Interviewer: Which surface of the target does this antibody Fv cover?

Target, a DUF1573 domain-containing protein from Flavobacteriaceae: MKKILLVAVLSIMGVAHAQTPNANAKPATPQPAQPAQKVDGPQITFENETIDYGTIPHNADGNREFVFVNTGNKPLIIESAQGSCGCTVPTTPKDPIQPGQRGVIGVRYATDRVGQFTKNVTVRSNAVGNEIKVLTIKGNVLQAPQPERTTPVKS

Starting Fv: VH: EVQLVESGGGLVQPGGSLRLSCAASGFTIKFYTIHWVRQAPGKGLEWVASILIGGGLIYYADSVKGRFTISADTSKNTAYLQMNSLRAEDTAVYYCARQLLTEDYYSDGGLGYWGQGTLVTVSS VL: DIQMTQSPSSLSASVGDRVTITCRASQSVYDELAWYQQKPGKAPKLLIYSADTLQSGVPSRFSGSRSGTDFTLTISSLQPEDFATYYCQQNENHPYTFGQGTKVEIK

This is the structural model for those sequences.
Amino acid sequence: MKKILLVAVLSIMGVAHAQTPNANAKPATPQPAQPAQKVDGPQITFENETIDYGTIPHNADGNREFVFVNTGNKPLIIESAQGSCGCTVPTTPKDPIQPGQRGVIGVRYATDRVGQFTKNVTVRSNAVGNEIKVLTIKGNVLQAPQPERTTPVKS
Amino acid sequence: EVQLVESGGGLVQPGGSLRLSCAASGFTIKFYTIHWVRQAPGKGLEWVASILIGGGLIYYADSVKGRFTISADTSKNTAYLQMNSLRAEDTAVYYCARQLLTEDYYSDGGLGYWGQGTLVTVSS
Amino acid sequence: DIQMTQSPSSLSASVGDRVTITCRASQSVYDELAWYQQKPGKAPKLLIYSADTLQSGVPSRFSGSRSGTDFTLTISSLQPEDFATYYCQQNENHPYTFGQGTKVEIK
């Protein structure tokens, strides 16, 4: 009476995930390798901290996204995001961002405002050492097409 | 419990310098925007400068750019206004104030907390 | 710079009167407007922020409203302690400019 012990051989397959579509955006220009940072706690790392809308038409789509990763070892909680004006309306994820996961800070600029702009979104979180991150949006909103009539306004 | 106490005002000749301090208690200045607002004798309020040290945001009124420097020392929980090349028109009571944080994601609050002010007199 | 124009520059009123002070911005500031009260020899006190939000501890006789670039502070029933100078301030764009003030005197 003896039970035969089965030893399962576990094969570990490394899965190399394809980089984001922007991996090697300039194939000839390597980005500096960021050292593996051992952070005790949550950490927030943005792909870009500035979005340039460029020159856009009056009332163009004002929505953009700031993508970040929790580069720490604890859950990241976005506590708030505030625009520097009523013309800049951010959105944030409600749930904690787990280590290694991506999150998005959405922003909507009021593109009915003609002219050049530079505005900020202040993101507050539990990220250690980066509890406040300031994101920037900038661009230039073109004047609306002139109506057929250009009569001076009498007020 | 939030308190702001200004100090460092006094009499100074034109072209001189002063450093104002704004000692904060009841909150950590790293996480809040601190403002300097001045009021010349018998005149209205004028916004001077602001700092959110934790986010590296600093702004100045045009009338003081290049002459005044706002800063903060988080270890002392204190904001500063270094005033150089002082002019007679800089004579004022200088207030420090803390901006509210609101739950509204698309607007800032007003200046909810104020110190009592420190007088700067620039006179020959 | 956004200019804030207050009117009137001063007024006299009796206890119990309804008082209205206006502030006009030179361009849209959305709801990024605050109202302050200042008594002689004292620091300003925040009354209203975000155009119409009453600050904690401020009596309900104070209210704010917006119509486009025109903002109004209303005191529904003036009290003796309301003798003060009132300022508006926009916080849409730096510099965060103040109006020139409105002095309210009690008859």
């Amino acid at each position: 009476m003896k039970k035969i012990l089965l030893v399962a051989v576990l094969s570990i397959m490394g899965v190399a995930h394809a980089q984001t579509p922007n991996a090697n955006a300039k194939p000839a220009t390597p980005q500096p390798a960021q050292p593996a940072q051992k952070v005790d706690g949550p950490q927030i790392t943005f792909e870009n901290e500035t979005i340039d809308y460029g020159t856009i038409p009056h009332n163009a789509d004002g929505n953009r996204e700031f993508v970040f990763v929790n580069t720490g070892n604890k859950p990241l909680i976005i506590e708030s995001a505030q625009g520097s004006c009523g013309c800049t309306v951010p959105t944030t994820p409600k749930d904690p961002i787990q280590p290694g996961q991506r999150g998005v800070i959405g922003v909507r600029y009021a593109t009915d405002r003609v002219g050049q702009f530079t505005k900020n979104v202040t993101v507050r979180s539990n990220a250690v050492g980066n509890e406040i991150k300031v994101l920037t949006i900038k661009g230039n909103v073109l004047q609306a097409p002139q109506p057929e009539r250009t009569t001076p306004v009498k007020s | 419990e939030v308190q702001l106490v200004e100090s460092g005002g006094g009499l100074v000749q034109p072209g001189g310098s002063l450093r104002l301090s704004c000692a904060a208690s009841g909150f950590t200045i790293k996480f809040y925007t601190i403002h300097w607002v001045r009021q010349a004798p018998g005149k209205g309020l004028e916004w001077v400068a602001s700092i959110l040290i934790g986010g590296g945001l600093i702004y100045y009124a045009d009338s003081v750019k290049g002459r005044f420097t706002i800063s903060a020392d988080t270890s002392k929980n204190t904001a500063y206004l270094q005033m150089n090349s002082l002019r007679a028109e800089d004579t004022a009571v200088y207030y420090c104030a803390r901006q509210l944080l609101t739950e509204d994601y698309y607007s800032d609050g007003g200046l909810g907390y104020w110190g009592q002010g420190t007088l700067v007199t620039v006179s020959s | 710079d956004i200019q804030m124009t207050q009117s009137p520059s001063s007024l006299s009123a009796s206890v119990g009167d309804r008082v209205t002070i206006t502030c006009r911005a030179s361009q849209s500031v959305y709801d990024e407007l605050a109202w302050y009260q200042q008594k002689p020899g004292k620091a300003p006190k925040l009354l209203i922020y975000s155009a119409d939000t009453l600050q904690s501890g401020v009596p309900s006789r104070f209210s704010g409203s917006r119509s486009g670039t025109d903002f109004t502070l209303t005191i529904s029933s003036l009290q003796p302690e309301d003798f003060a100078t009132y300022y508006c301030q926009q916080n849409e764009n730096h510099p965060y400019t103040f109006g020139q003030g409105t002095k309210v005197e009690i008859k």

Designer: It covers strands around Gln82, Val89, Lys119, Arg124 and Val134, plus loops carrying Cys85, Arg113 and Glu131. Binder residues are marked VH or VL, all others are the target's, and numbering is sequential along each chain. The structures and binding effects all come from computation, not measurement.

Interviewer: What does VH Thr102→Leu + VL Asn93→Asp do?

Designer: VH Thr102 hydrogen-bonds to Gln82 through both backbone and side chain, and VL Asn93 bonds to Lys119. Computed binding goes up, making this mutant the parent for further changes. The leucine keeps only the backbone bond, while the aspartate forms a salt bridge with Lys119. That charge pairing may outweigh contacts lost at Gly83 and Arg113, though neither change is tested alone.

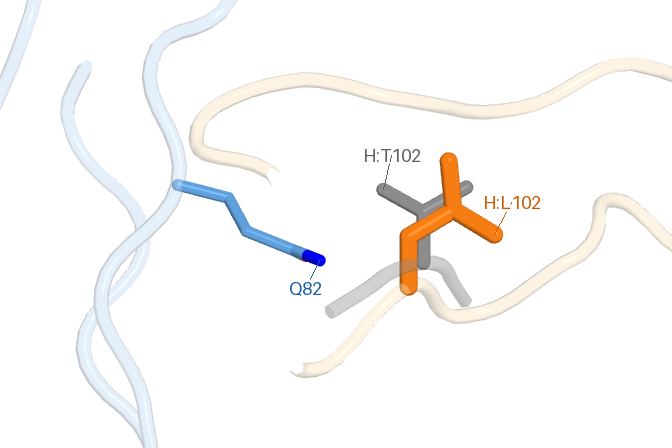
VH Thr102→Leu beside target Gln82, with the old side chain gray, the new one orange and the target blue. Each close-up shows one of several predicted models, with close polar atoms joined by dashes; the text goes by what most predictions agree on, which may be fewer bonds.

Interviewer: And VH Leu57→Lys + VL Tyr96→Arg?

Designer: VH Leu57 rests against Val134, and VL Tyr96 grazes Ser84. Predicted affinity is far lower, and no reliable complex emerges. A charge beside nonpolar Val134 may be costly, but either change could be responsible.

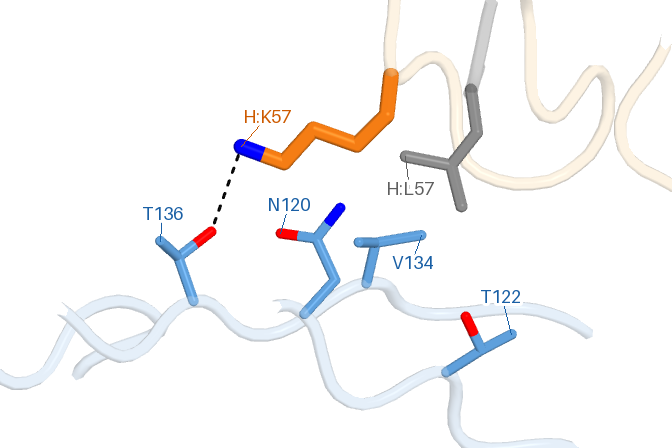
VH Leu57→Lys with target Asn120, Thr122 and Val134.

Interviewer: What about VH Ile53→Pro + VH Tyr106→His + VL Glu92→Asp?

Designer: VH Ile53 has no lasting contact. In this parent, VH Tyr106 touches Pro90 and bonds backbone to backbone with Gly83. VL Glu92 lies against Cys85, bonds to the Gly86 backbone and pairs with Arg113. The trio is predicted to boost binding and is kept. The histidine meets Val89, and the aspartate retains the Gly86 bond and Arg113 salt bridge. A shorter acid may sacrifice less flexibility to make them, although its share is unknown.

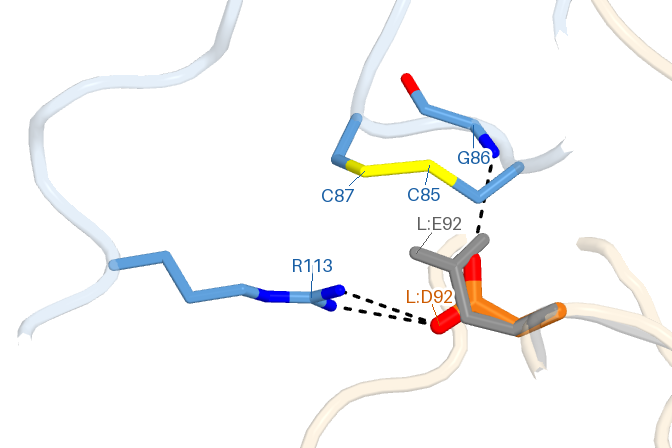
VL Glu92→Asp with target Cys85, Gly86 and Arg113.

Interviewer: How does VH Tyr59→Leu + VL Glu32→Met + VL Asp92→Tyr fare?

Designer: VH Tyr59 hydrogen-bonds to Asn120, VL Glu32 skims Cys85 and Gly86, and VL Asp92 holds Gly86 and Arg113. Computed binding goes down sharply, leaving the Fv's placement uncertain. Removing a hydrogen-bonding hydroxyl and Arg113's charge partner together is a plausible cause.

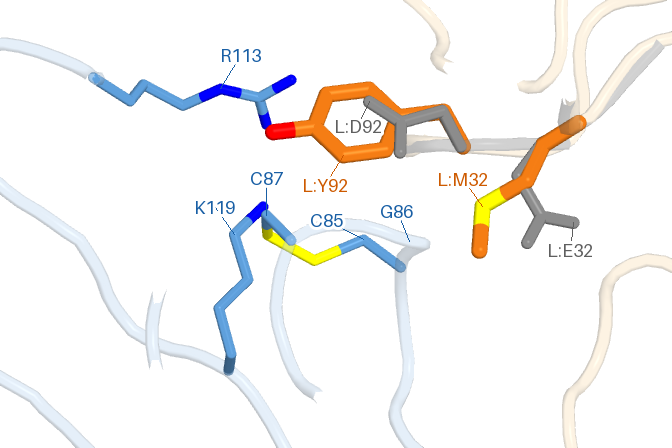
VL Asp92→Tyr + VL Glu32→Met with target Cys85, Gly86 and Arg113.

Interviewer: What happens with VH Ile29→Phe + VH Gln99→Asp?

Designer: Neither original residue steadily touches the target. Predicted affinity is much lower. The replacements make no steady contact either, but the Fv shifts and VH Phe31 loses its backbone bond to Arg124. These positions may help shape the binding loops.

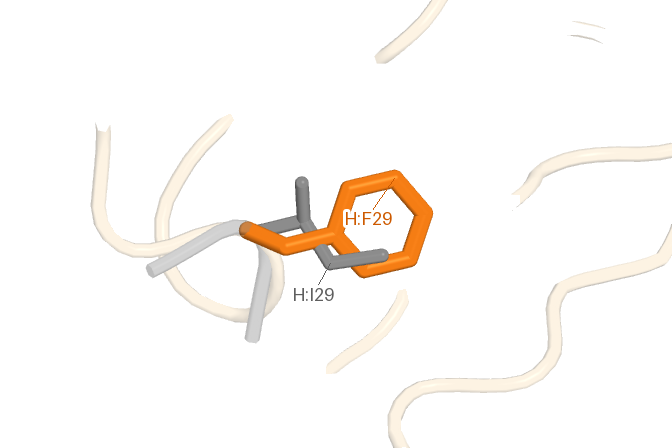
VH Ile29→Phe, with no target residue close enough to draw.

Interviewer: And VH Ser107→Thr?

Designer: The serine brushes Gln82. Predicted affinity is higher, so this becomes the parent. The threonine settles against Cys85 and, as the Fv shifts, VL Asp92 also reaches Cys85 while VH Tyr105 gains a backbone bond to Gln82. The added methyl group probably improves the fit against this target loop.

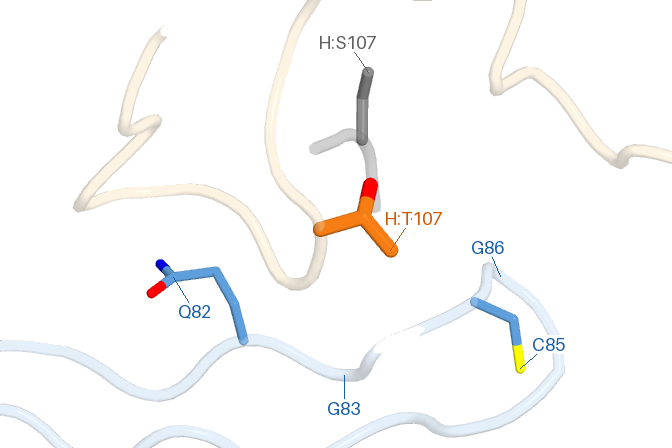
VH Ser107→Thr with target Gln82 and Cys85.

Interviewer: What comes of VH Pro53→Ile + VL Tyr96→Phe?

Designer: VH Pro53 has no persistent contact, and VL Tyr96 only just reaches Ser84. Computed binding goes up, and both changes carry forward, restoring the original isoleucine. Neither new residue consistently touches the target, so contacts don't explain the gain.

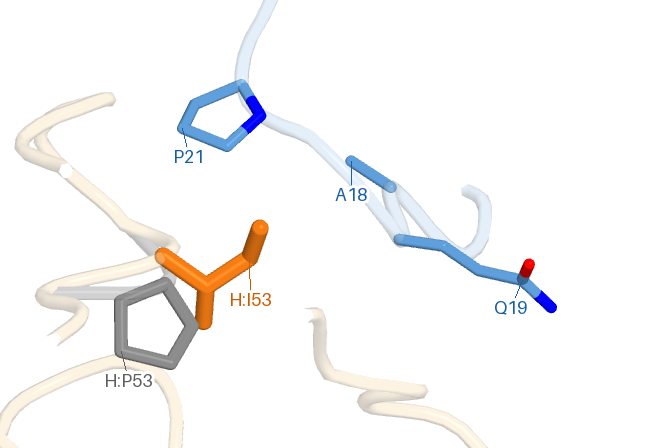
VH Pro53→Ile with target Ala18, Gln19 and Pro21.

Interviewer: How about VL Tyr49→Lys?

Designer: This framework tyrosine has no stable target contact. The change is predicted to diminish binding greatly. The lysine has none either, and a new contact between VH Glu103 and Ser80 doesn't account for the loss. Perhaps the aromatic ring supports neighboring loops.

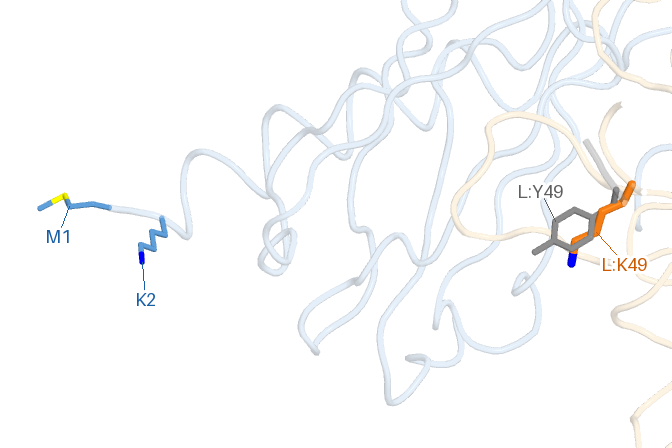
VL Tyr49→Lys with target Met1 and Lys2.

Interviewer: And VH Phe31→Leu + VH Leu52→Phe + VH Glu103→Trp?

Designer: VH Phe31 lies against Glu131 and Ile132, its backbone bonding to Arg124. VH Leu52 also meets Ile132, and VH Glu103 grazes Glu79, Ser80 and Gln82. Predicted affinity is far lower, with no dependable bound arrangement. Resizing both side chains around Ile132 may spoil their fit, or the tryptophan may be too bulky.

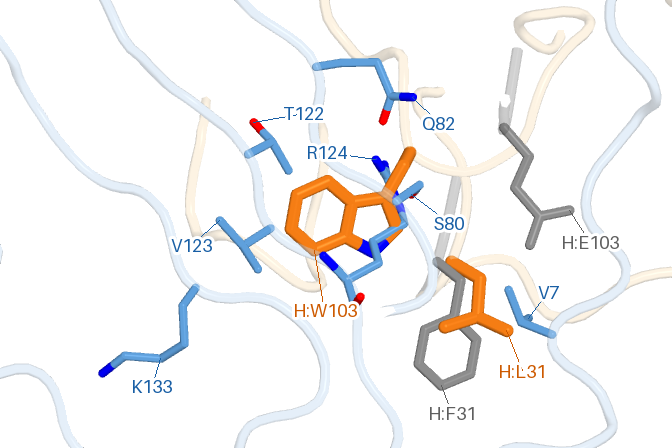
VH Phe31→Leu + VH Glu103→Trp with target Ser80, Gln82 and Arg124.

Interviewer: What does VH Tyr32→Asn + VH Glu103→Asp do?

Designer: VH Tyr32 lacks a steady contact, while VH Glu103 skims the Gln82 strand. Computed binding goes down steeply. Neither replacement engages the target, and the Fv moves, losing VH Lys30's salt bridge to Glu131 and backbone bonds to Gln82 and Gly83, though VH Leu57 reaches Asn120. The shorter side chains may leave the loops less supported.

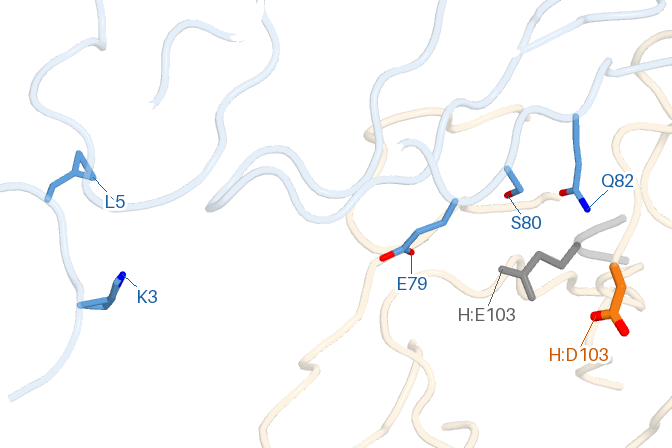
VH Glu103→Asp with target Glu79, Ser80 and Gln82.

Interviewer: What about VH His106→Val + VL Asp92→Trp?

Designer: VH His106 touches Val89 and now bonds backbone to backbone with Gly83. VL Asp92 engages Cys85, Gly86 and Arg113. The pair is predicted to diminish binding severely, and the complex cannot be modelled with confidence. Tryptophan cannot replace the salt bridge and may crowd the loop, though the valine could contribute too.

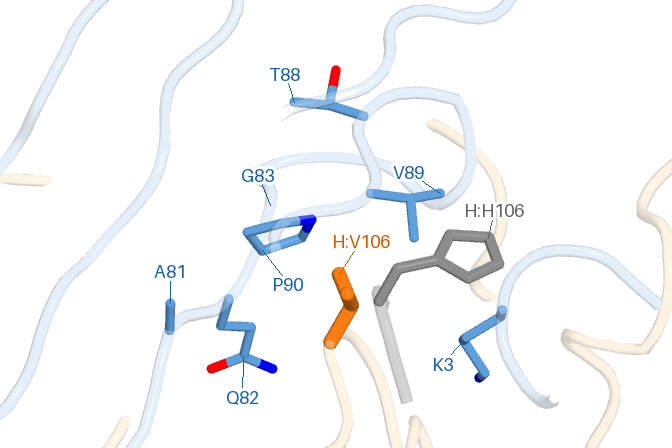
VH His106→Val with target Gly83, Val89 and Pro90.

Interviewer: And returning to two starting residues, VH Leu102→Thr + VH His106→Tyr?

Designer: The leucine's backbone bonds to Gln82, and the histidine contacts Gly83 and Val89. Predicted affinity is much lower. The tyrosine still meets Val89, but the Fv shifts, losing backbone bonds to Gln82 and Gly83 and VH Thr107's contact with Cys85. One or both parent residues probably help align CDR-H3 with this strand.

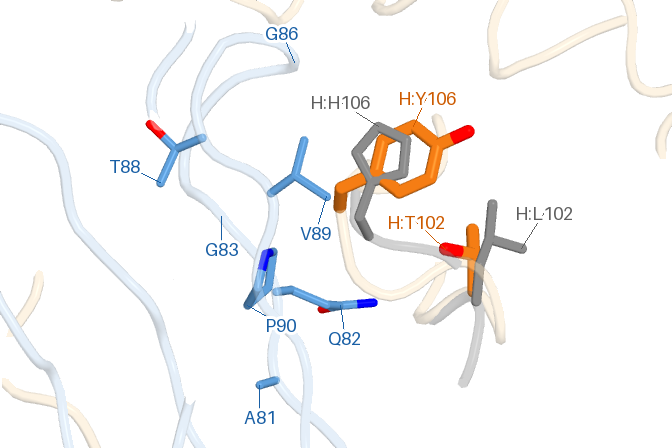
VH Leu102→Thr + VH His106→Tyr with target Gln82, Gly83 and Val89.

Interviewer: How does VH Ile58→Pro fare?

Designer: This CDR-H2 isoleucine has no lasting contact. Computed binding goes down a long way. The proline has none either, but the Fv repositions, gaining contacts at Thr122, Ser80 and Gly86 while CDR-H3 loses others at Gln82, Gly83 and Cys85. Proline may distort the backbone between two contacting residues, VH Leu57 and VH Tyr59.

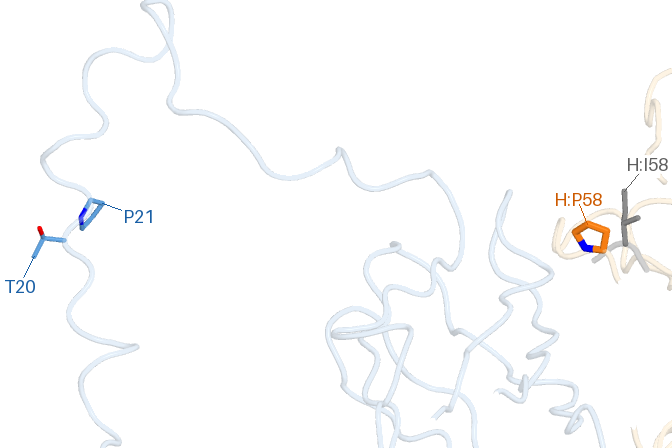
VH Ile58→Pro with target Thr20 and Pro21.

Interviewer: What happens with VH Leu57→Phe + VH Leu100→Met?

Designer: VH Leu57 sits against Val134, whereas VH Leu100 has no regular target partner. Predicted affinity is far lower, without a trustworthy placement. Since the lysine mutant also suffers, Val134 may suit a modest aliphatic partner, but both mutants carry a second change.

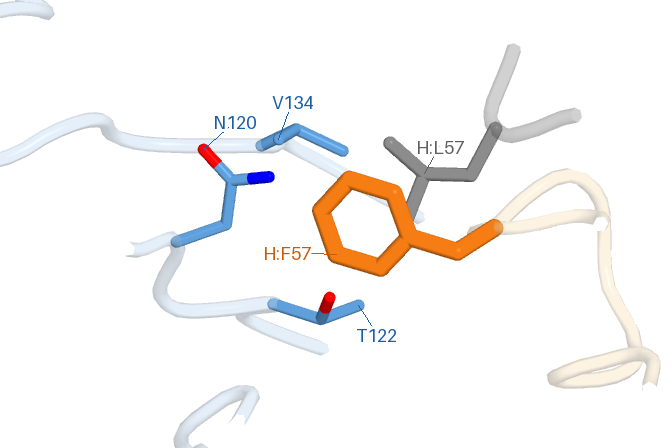
VH Leu57→Phe with target Asn120, Thr122 and Val134.

Interviewer: And VH Glu103→Asp + VL Asp92→Gly?

Designer: VH Glu103 brushes the Gln82 strand, and VL Asp92 holds Cys85, Gly86 and Arg113. This mutant is predicted to diminish binding greatly. VH Asp103 makes no steady contact, and the glycine offers only a backbone bond to Gly86. VL Asp93 takes over Cys85 and Arg113, but the Fv shifts and CDR-H3 loses its backbone bonds to Gln82 and Gly83, which likely outweighs that compensation.

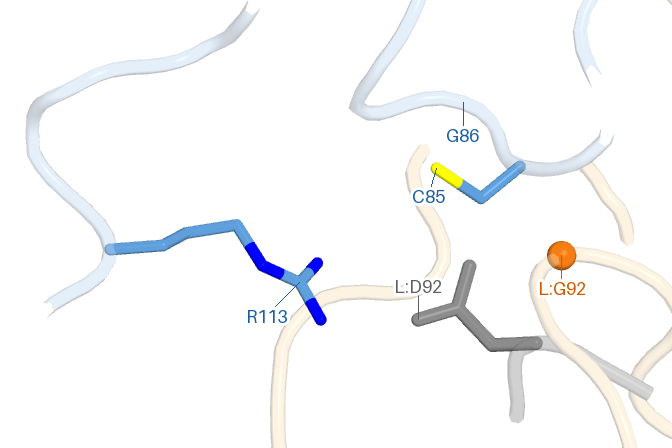
VL Asp92→Gly with target Cys85, Gly86 and Arg113.

Interviewer: What about VH Thr107→His?

Designer: The threonine nestles against Cys85. Computed binding goes down sharply. Histidine gives up that contact and merely grazes Gln82 and Gly83. Serine seems too small for this spot, and histidine too large.

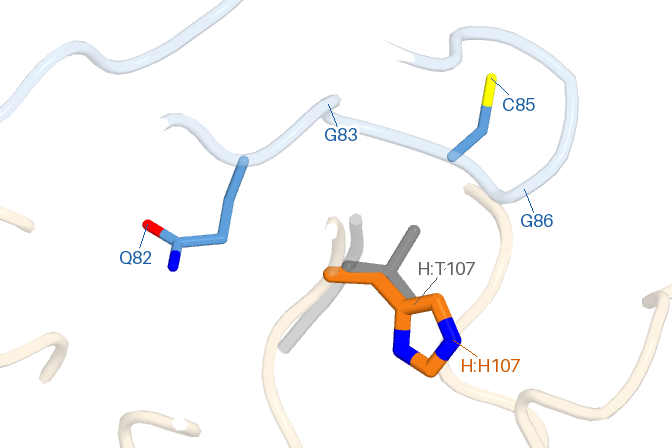
VH Thr107→His with target Gln82, Gly83 and Cys85.

Interviewer: Which design is best overall?

Designer: The current parent, with predicted affinity far higher than at the start and a confidently modelled interface. It carries VH Thr102→Leu + VH Tyr106→His + VH Ser107→Thr + VL Glu92→Asp + VL Asn93→Asp + VL Tyr96→Phe.

Its sequence: VH: EVQLVESGGGLVQPGGSLRLSCAASGFTIKFYTIHWVRQAPGKGLEWVASILIGGGLIYYADSVKGRFTISADTSKNTAYLQMNSLRAEDTAVYYCARQLLLEDYHTDGGLGYWGQGTLVTVSS VL: DIQMTQSPSSLSASVGDRVTITCRASQSVYDELAWYQQKPGKAPKLLIYSADTLQSGVPSRFSGSRSGTDFTLTISSLQPEDFATYYCQQNDDHPFTFGQGTKVEIK

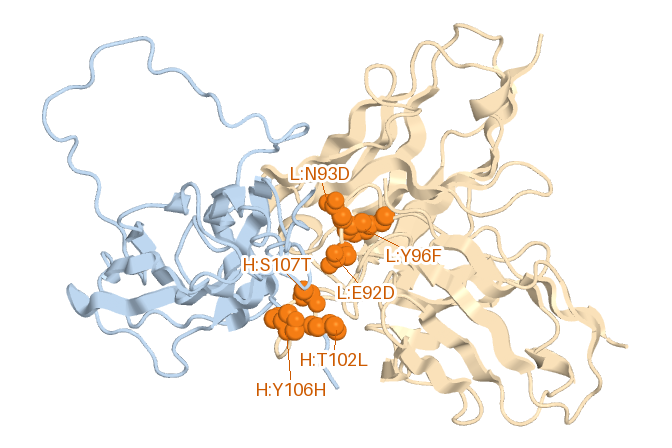
The whole final complex, with the target pale blue, the binder pale orange and side chains that differ from the start as orange spheres.

Interviewer: So what does this target want from a binder?

Designer: The predictions favor a CDR-H3 whose backbone bonds to Gln82 and Gly83, here through VH Leu102, VH Tyr105 and VH His106. They favor a small branched side chain at VH 107 against Cys85, the only gain isolated to one change, and a short acid at VL 92 for Gly86 and Arg113. Elsewhere they support keeping nonpolar VH Phe31, VH Leu52 and VH Leu57 over Ile132 and Val134, a positive VH Lys30 for Glu131, and VH Tyr59's hydroxyl for Asn120.

They disfavor bulk at VH 107, proline at VH 58 and lysine at VL 49. Mutants that remove the VL 92 acid or replace VH Leu57 or VH Glu103 also fare poorly, though always alongside other changes. Even a residue with little target contact may matter to predicted binding.